The target was a MarR family transcriptional regulator from Shewanella.

Target sequence: MTEHEGFTQLVLSIFRLNGLLVTEGDNLSQPVGLTSARWKILGAVEKSPQTVSQIARTMGQTRQSVQRIANELVKLEIVTFESNPEHKTAKLIVRTAKGAALFALLSESLIPWGHDAVEGISEEELLITLKVITKLIGRFEGR

Starting minibinder sequence: GIERIIAELKAAGVNDKMMRVAYALRDGRGTKEEIRQEFAEAIFEMSDKAYQRAEAPIRRLMRYYFEYFPYFN

Computed backbone of the complex, before any changes:
């Protein structure tokens, strides 16, 4: 298999895996009306508040899509928009106490899901795969 | 204990789903997944203001939930 053929197969597999993972995320969060997209935004602001633009870069989505989902989460009182001292117009998305509690409960479902998903895959295989994906992300973001 | 948490949840006027979560944890009824889903639904249905009013007993109930380890029948 040539490097070109190998890379093409990798790209097609990543697209297919992304679609499957979106479905898995929707199933894990379905009882509370959170979509995979809504849940990913809540995860993106777990460690610190973020702007719409920062989340869009992290999630690989458009600013418009992230803004729409963030507005929905504000209506659900899961996040709020707060002033950004470093930018006069770009607001920070911040978790509410309710949002933080919801994320904590739903994230626990990831542990058994992740364990089952990697059955038969070694730690070495996971680390190598992550290394390759991280390199590719860095190459395309640096353009 | 859990009976004190239940009393505080009642005093805070939480929804019926939250009370069912508390009773399930007290009585050891249900799988961890079933309890987690109802707990998340209970919180999701609360306004943030209602959640903040009841946050202390809810946080203690969450600790009970995280330590919940049902054994085989």
């Amino acid at each position: 298999m040539t490097e070109h053929e190998g890379f093409t197969q990798l790209v097609l597999s990543i697209f297919r895996l992304n679609g499957l993972l979106v479905t898995e995320g929707d199933n894990l969060s379905q009882p509370v009306g959170l979509t995979s997209a809504r849940w990913k935004i809540l995860g993106a602001v777990e460690k610190s508040p973020q702007t719409v633009s920062q989340i869009a870069r992290t999630m690989g989505q458009t600013r418009q899509s992230v803004q729409r989902i963030a507005n929905e989460l504000v209506k659900l009182e899961i996040v709020t928009f707060e002033s950004n001292p470093e930018h006069k117009t770009a607001k920070l998305i911040v978790r509410t106490a309710k949002g933080a509690a919801l994320f904590a409960l739903l994230s626990e479902s990831l542990i058994p899901w992740g364990h089952d998903a990697v059955e038969g895959i070694s730690e070495e295989e996971l680390l190598i795969t992550l290394k390759v994906i991280t390199k590719l992300i860095g190459r395309f973001e640096g353009r | 204990g859990i009976e004190r948490i239940i009393a505080e949840l009642k005093a805070a006027g939480v929804n019926d789903k939250m009370m069912r979560v508390a009773y399930a944890l007290r009585d050891g009824r249900g799988t961890k997944e079933e309890i987690r889903q109802e707990f998340a639904e209970a919180i999701f249905e609360m306004s943030d203001k209602a959640y903040q009013r009841a946050e202390a007993p809810i946080r203690r109930l969450m600790r009970y939930y995280f330590e919940y380890f049902p054994y085989f029948n």

Every structure and every effect on binding described here was a computer prediction, and none was measured.

Under the first replacement, R36->P, predicted binding to the target was worse. In the binder's third helix, R36 had rested against target L105, which proline hardly reached. Binder K32 also lost its salt bridge to target E108, and binder Y65 lost both its hydrogen bond and its packing there. Proline lacks a backbone NH and may have disturbed the helix. The starting design remained the incumbent, the best so far.

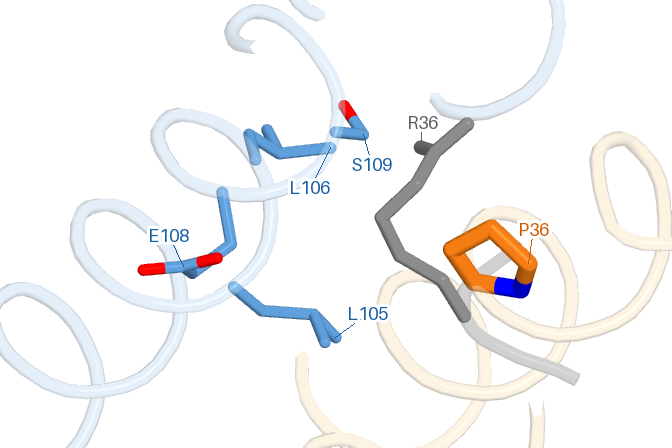
R36->P near target L105 and E108, with the old side chain in gray, the new one in orange and target residues in blue. These views use one predicted model apiece and draw its polar contacts as dashes; a bond that most other predictions lack is treated as absent in the text.

Let's talk about F44->I, farther along that helix. It left predicted binding about the same. Isoleucine kept the backbone hydrogen bond to target K98 and the contact with L102, but gave up target V32, L76 and I78. New contacts, from binder A40 to target V32 and binder F66 to target A104, may have compensated. The incumbent kept phenylalanine.

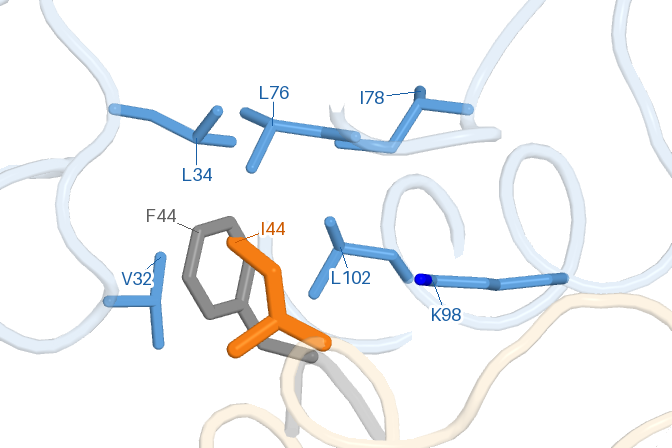
F44->I among target V32, L76, I78, K98 and L102.

The consequence of Q52->Y, in the binder's fourth helix, was weaker predicted binding. Glutamine had only grazed target A97, and tyrosine found no lasting partner. The contacts did not explain the loss, and the mutant was dropped.

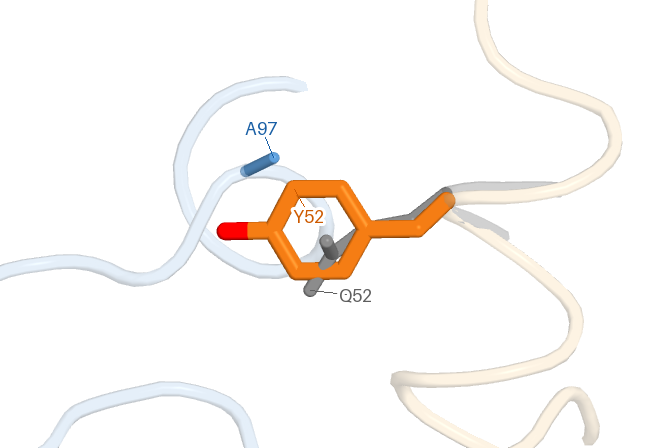
Q52->Y shown with target A97.

When the binder was edited by D48->L, it was predicted to bind more strongly. At the start of the fourth helix, aspartate had touched target T96 and K98 and hydrogen-bonded to the K98 backbone. Leucine lay against target E77 and T96, preserving a backbone hydrogen bond to E77. Elsewhere, binder Y71 reached target E108, while binder I43 left target A101. Removing a negative charge beside the acidic E77 plausibly helped. This mutant became the incumbent.

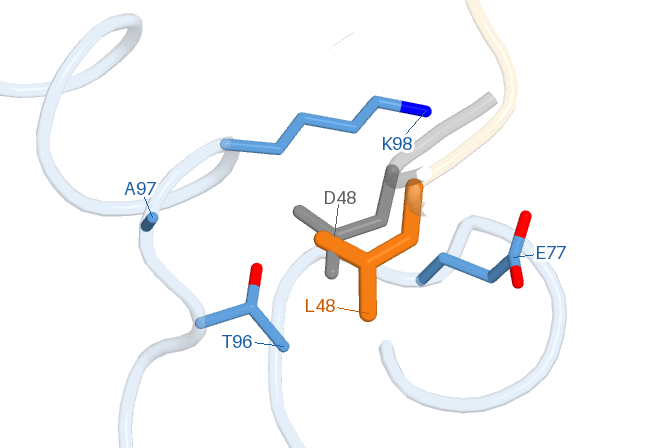
D48->L beside target E77, T96, A97 and K98.

For the binder carrying F44->H, modelled association was favored over the incumbent. Histidine gave up phenylalanine's contacts with target L76 and I78, but touched G33 and hydrogen-bonded to the backbone of V32. The links to target L102 and K98 survived, although binder Y71 left target E108. A ring able to satisfy a polar backbone group apparently suited this target loop better than a purely hydrophobic one. H44 joined L48 in the incumbent.

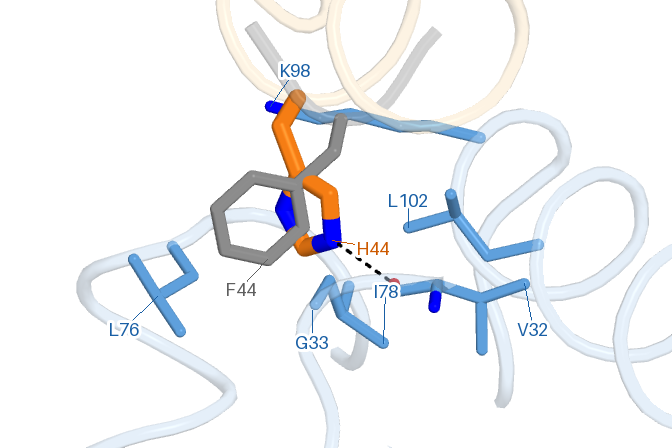
F44->H among target V32, G33, L76, I78, K98 and L102.

Under Y71->L, in a loop near the binder's end, computed binding was worse. Tyrosine had no persistent contact in the incumbent, whereas leucine touched target E108, and binder K32 gained packing there too. These added contacts offered no clear explanation for the decline, and tyrosine stayed.

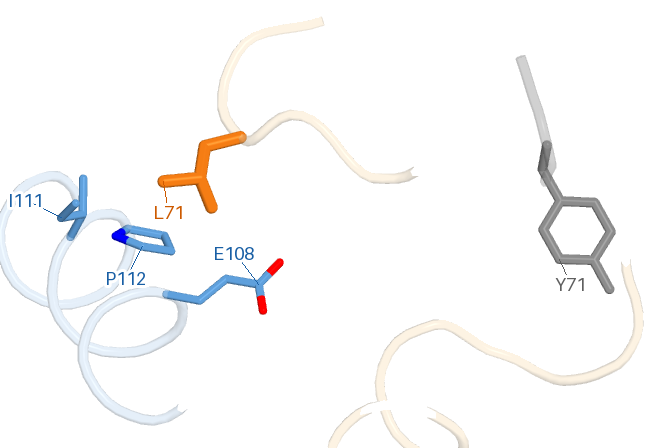
Y71->L with target E108, I111 and P112, the old binder superimposed on the new pose.

Let's turn to Y51->F, in the fourth helix. It hurt predicted binding badly. Tyrosine had lain across target A97, K98 and A101; phenylalanine exchanged A97 for L102. A salt bridge that binder R36 had by then formed with target E108 also disappeared. No hydrogen bond to the target had been seen for the hydroxyl, but its removal may have changed how the binder sat. The incumbent kept Y51.

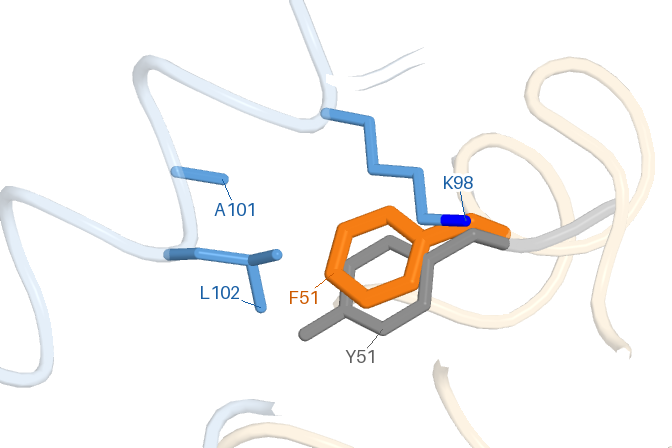
Y51->F with target K98, A101 and L102, the old binder superimposed on the new pose.

The consequence of Q37->R, in the third helix, was essentially preserved binding in the prediction. Arginine leaned on target P31 just as glutamine had. Binder K32 added packing against target E108, and binder Y71 against target E108 and I111, without evident benefit. Either long polar side chain seemed acceptable here, and the incumbent stood.

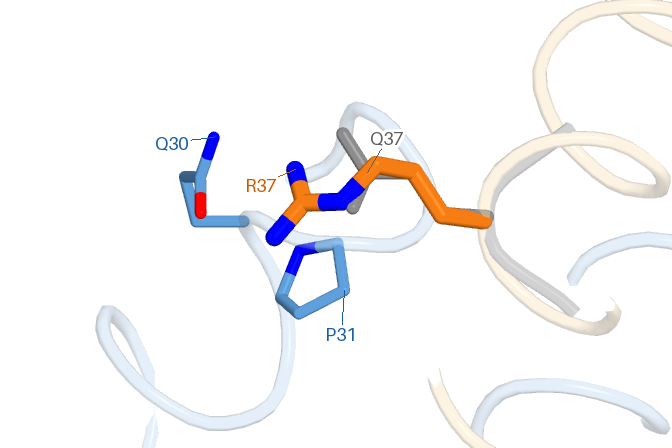
Q37->R beside target Q30 and P31.

Once edited by A40->K, the binder was expected to bind far less strongly. This third-helix alanine had nestled against target V32, whereas lysine stretched to target L105 and L106. Binder H44 traded packing against target G33 for V32, and binder R36 and E41 gained contacts with target E108 and P31, respectively. A long, charged side chain probably fitted poorly in this tight hydrophobic spot. The mutant was discarded.

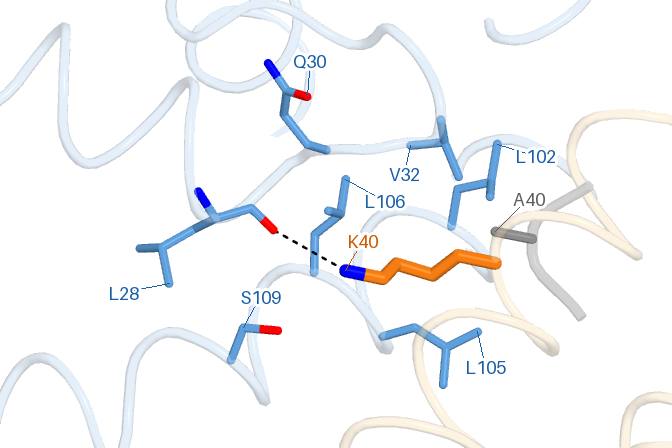
A40->K among target V32, L102, L105 and L106.

For the binder carrying A40->V, modelled association was strongly disfavored relative to the incumbent. Valine retained target V32 and added L105, but binder R36 lost both its own contact with L105 and its salt bridge to target E108. Since a hydrophobic replacement also fared badly, size was the likely problem shared with lysine. Alanine stayed.

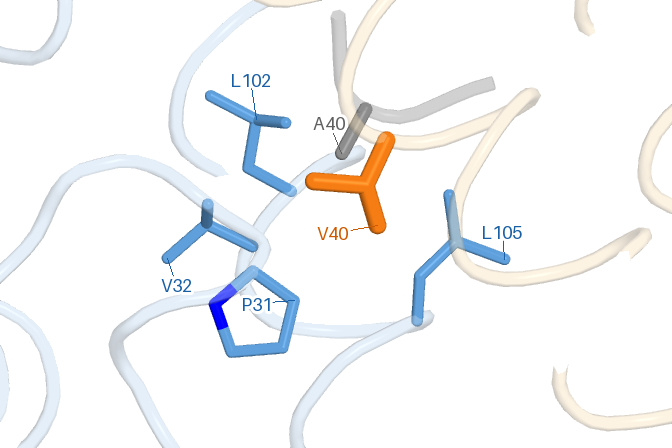
A40->V among target P31, V32, L102 and L105.

Under L48->K, predicted binding was practically unaffected. Lysine reproduced leucine's contacts with target E77 and T96, including the backbone hydrogen bond to E77. That supported the idea that the earlier gain came from removing aspartate, with either leucine or the aliphatic stem of lysine supplying the packing. The incumbent retained leucine.

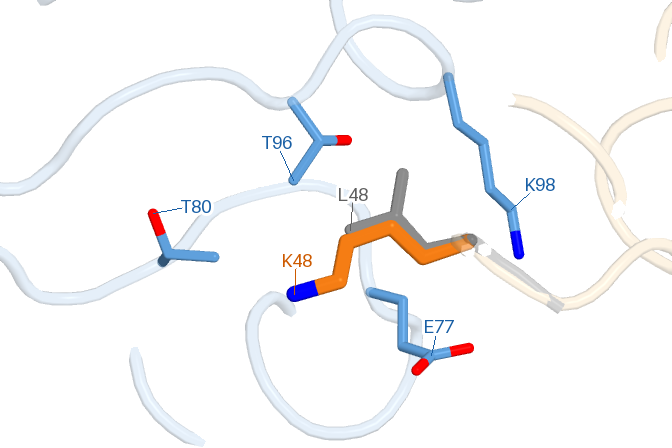
L48->K beside target E77, T80, T96 and K98.

Let's consider K32->P, early in the third helix. It hurt computed binding. Lysine had formed a salt bridge with target E108, which proline only brushed. New contacts from binder F66 to target L105 and binder Y71 to target E108 did not make up the difference. Both the lost charge pair and helical strain could have contributed, and lysine was kept.

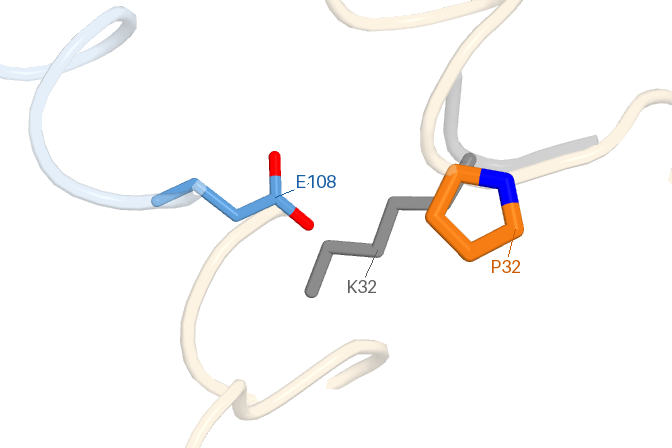
K32->P shown with target E108.

The consequence of H44->L was weakened binding in the model. Leucine maintained the contact with target L102 and the backbone hydrogen bond to K98, but lost G33 and the hydrogen bond to the V32 backbone. Like phenylalanine and isoleucine, it had no polar side-chain atom to offer that loop, which pointed again to hydrogen bonding as histidine's advantage. Histidine remained.

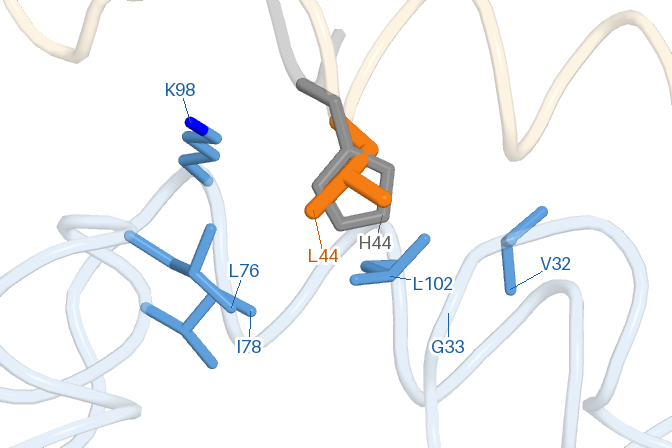
H44->L among target V32, G33, K98 and L102.

With Q37->M introduced, the binder was predicted to bind less strongly. Methionine kept target P31 and also reached L106, but binder A40 lost target V32 and binder H44 lost target G33. Arginine had caused neither loss, so the hydrophobic side chain may have drawn the helix away from that part of the loop. Glutamine stayed.

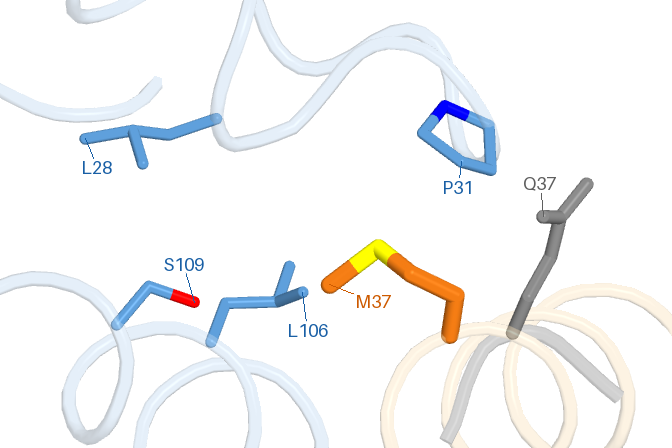
Q37->M near target L28, P31, L106 and S109.

For the binder carrying M62->L, in the fourth helix, predicted association was on par with the incumbent. Both side chains covered target A101 and L105, suggesting that either could serve this hydrophobic patch. Binder K32, E55 and Y71 gained contacts with target E108, A97 and I111, respectively, to no clear advantage. The replacement was not carried forward.

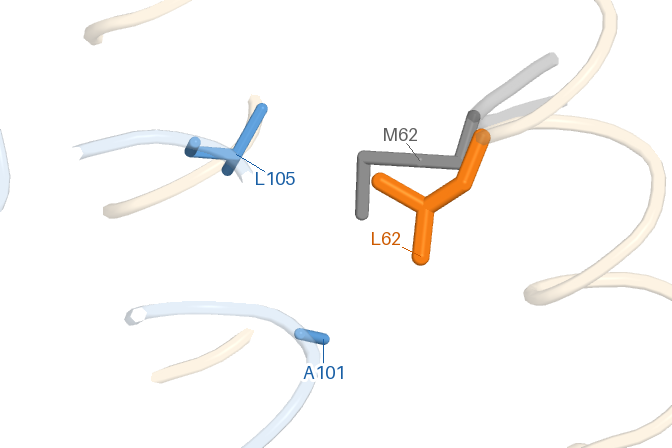
M62->L beside target A101 and L105.

Under R36->Q, predicted binding was far worse. Arginine had combined packing against target L105 with a salt bridge to E108. The mutant could not be placed reliably on the target, so its contacts were unknown. Glutamine, like proline, lacks arginine's reach and positive charge, and both properties may have mattered. The incumbent kept R36.

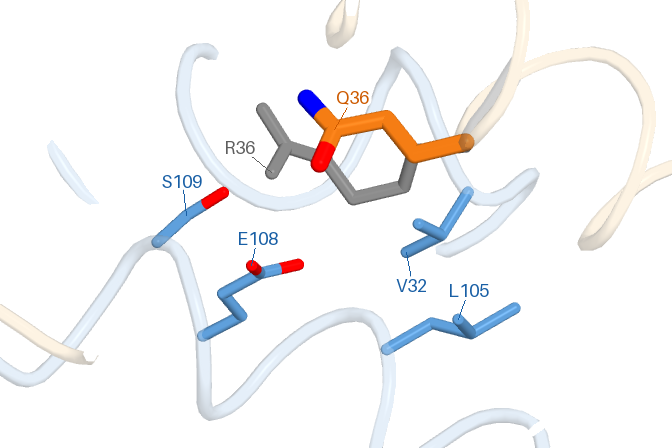
R36->Q with target V32, L105, E108 and S109, the mutant superimposed on the earlier design's pose.

Let's talk about Y65->H, in the fourth helix. It severely hurt predicted binding. Tyrosine had rested against target L105 and E108 and hydrogen-bonded to the latter. With histidine, no trustworthy bound arrangement emerged. The smaller, more polar ring may have covered L105 poorly, though there were no contacts to confirm this. The mutant was set aside.

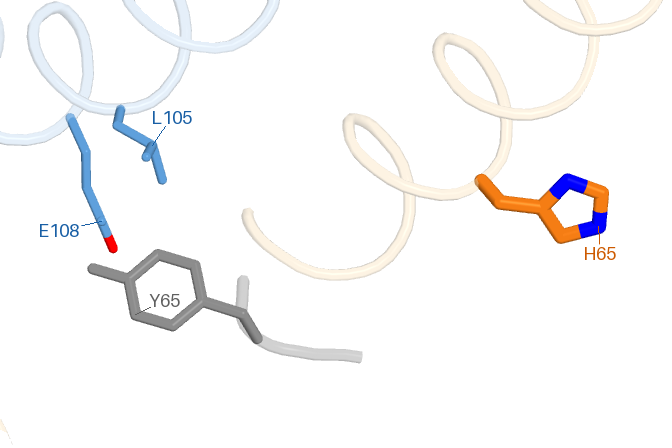
Y65->H with target L105 and E108, the mutant superimposed on the earlier design's pose.

The consequence of Y65->F was strengthened binding in the prediction. Phenylalanine stayed against target L105 while giving up tyrosine's packing and hydrogen bond with E108. Meanwhile, binder R36 gained a hydrogen bond to the backbone of target L105 and a contact with S109. Taken with the histidine result, this suggested that the position needed a hydrophobic ring, and that losing the hydroxyl let R36 settle more closely. This mutant became the incumbent.

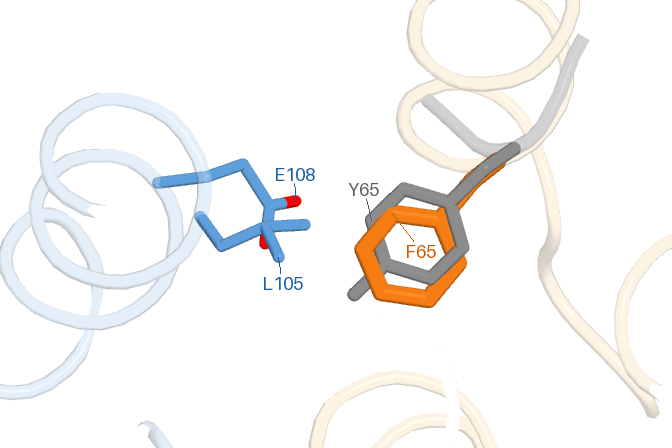
Y65->F beside target L105 and E108.

The best design overall therefore carried F44->H/D48->L/Y65->F. It was predicted to bind far better than the starting design, with a confidently modelled interface.

Final sequence: GIERIIAELKAAGVNDKMMRVAYALRDGRGTKEEIRQEFAEAIHEMSLKAYQRAEAPIRRLMRYFFEYFPYFN

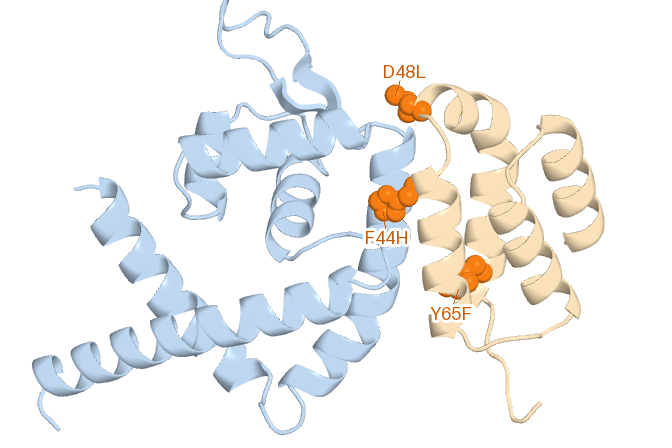
The whole final complex, with the target in pale blue, the binder in pale orange and the side chains of F44->H/D48->L/Y65->F as orange spheres.

So what did this target want from a binder? The predictions favored hydrophobic cover along the target helix bearing A101, L102, A104 and L105, supplied by binder F39, I43, Y51, M62, F65 and F66. Binder position 62 accepted leucine as readily as methionine. Position 65 preferred phenylalanine to tyrosine, whereas position 51 strongly preferred the reverse, so each hydroxyl had to be judged in its own setting.

Around that core, the predictions favored positive side chains at binder positions 32 and 36 to pair with target E108, a small alanine at 40 against target V32, and histidine at 44 to hydrogen-bond to the V32 backbone. Binder position 37 did best with glutamine or arginine, and position 48 with leucine or lysine.

They disfavored proline at binder positions 32 and 36, glutamine at 36, methionine at 37, extra bulk at 40, aspartate at 48 and histidine at 65, along with the less easily explained tyrosine at 52 and leucine at 71. Several mutants gained contacts and still lost predicted affinity, so an added contact was a poor guide unless the interactions around it were checked as well.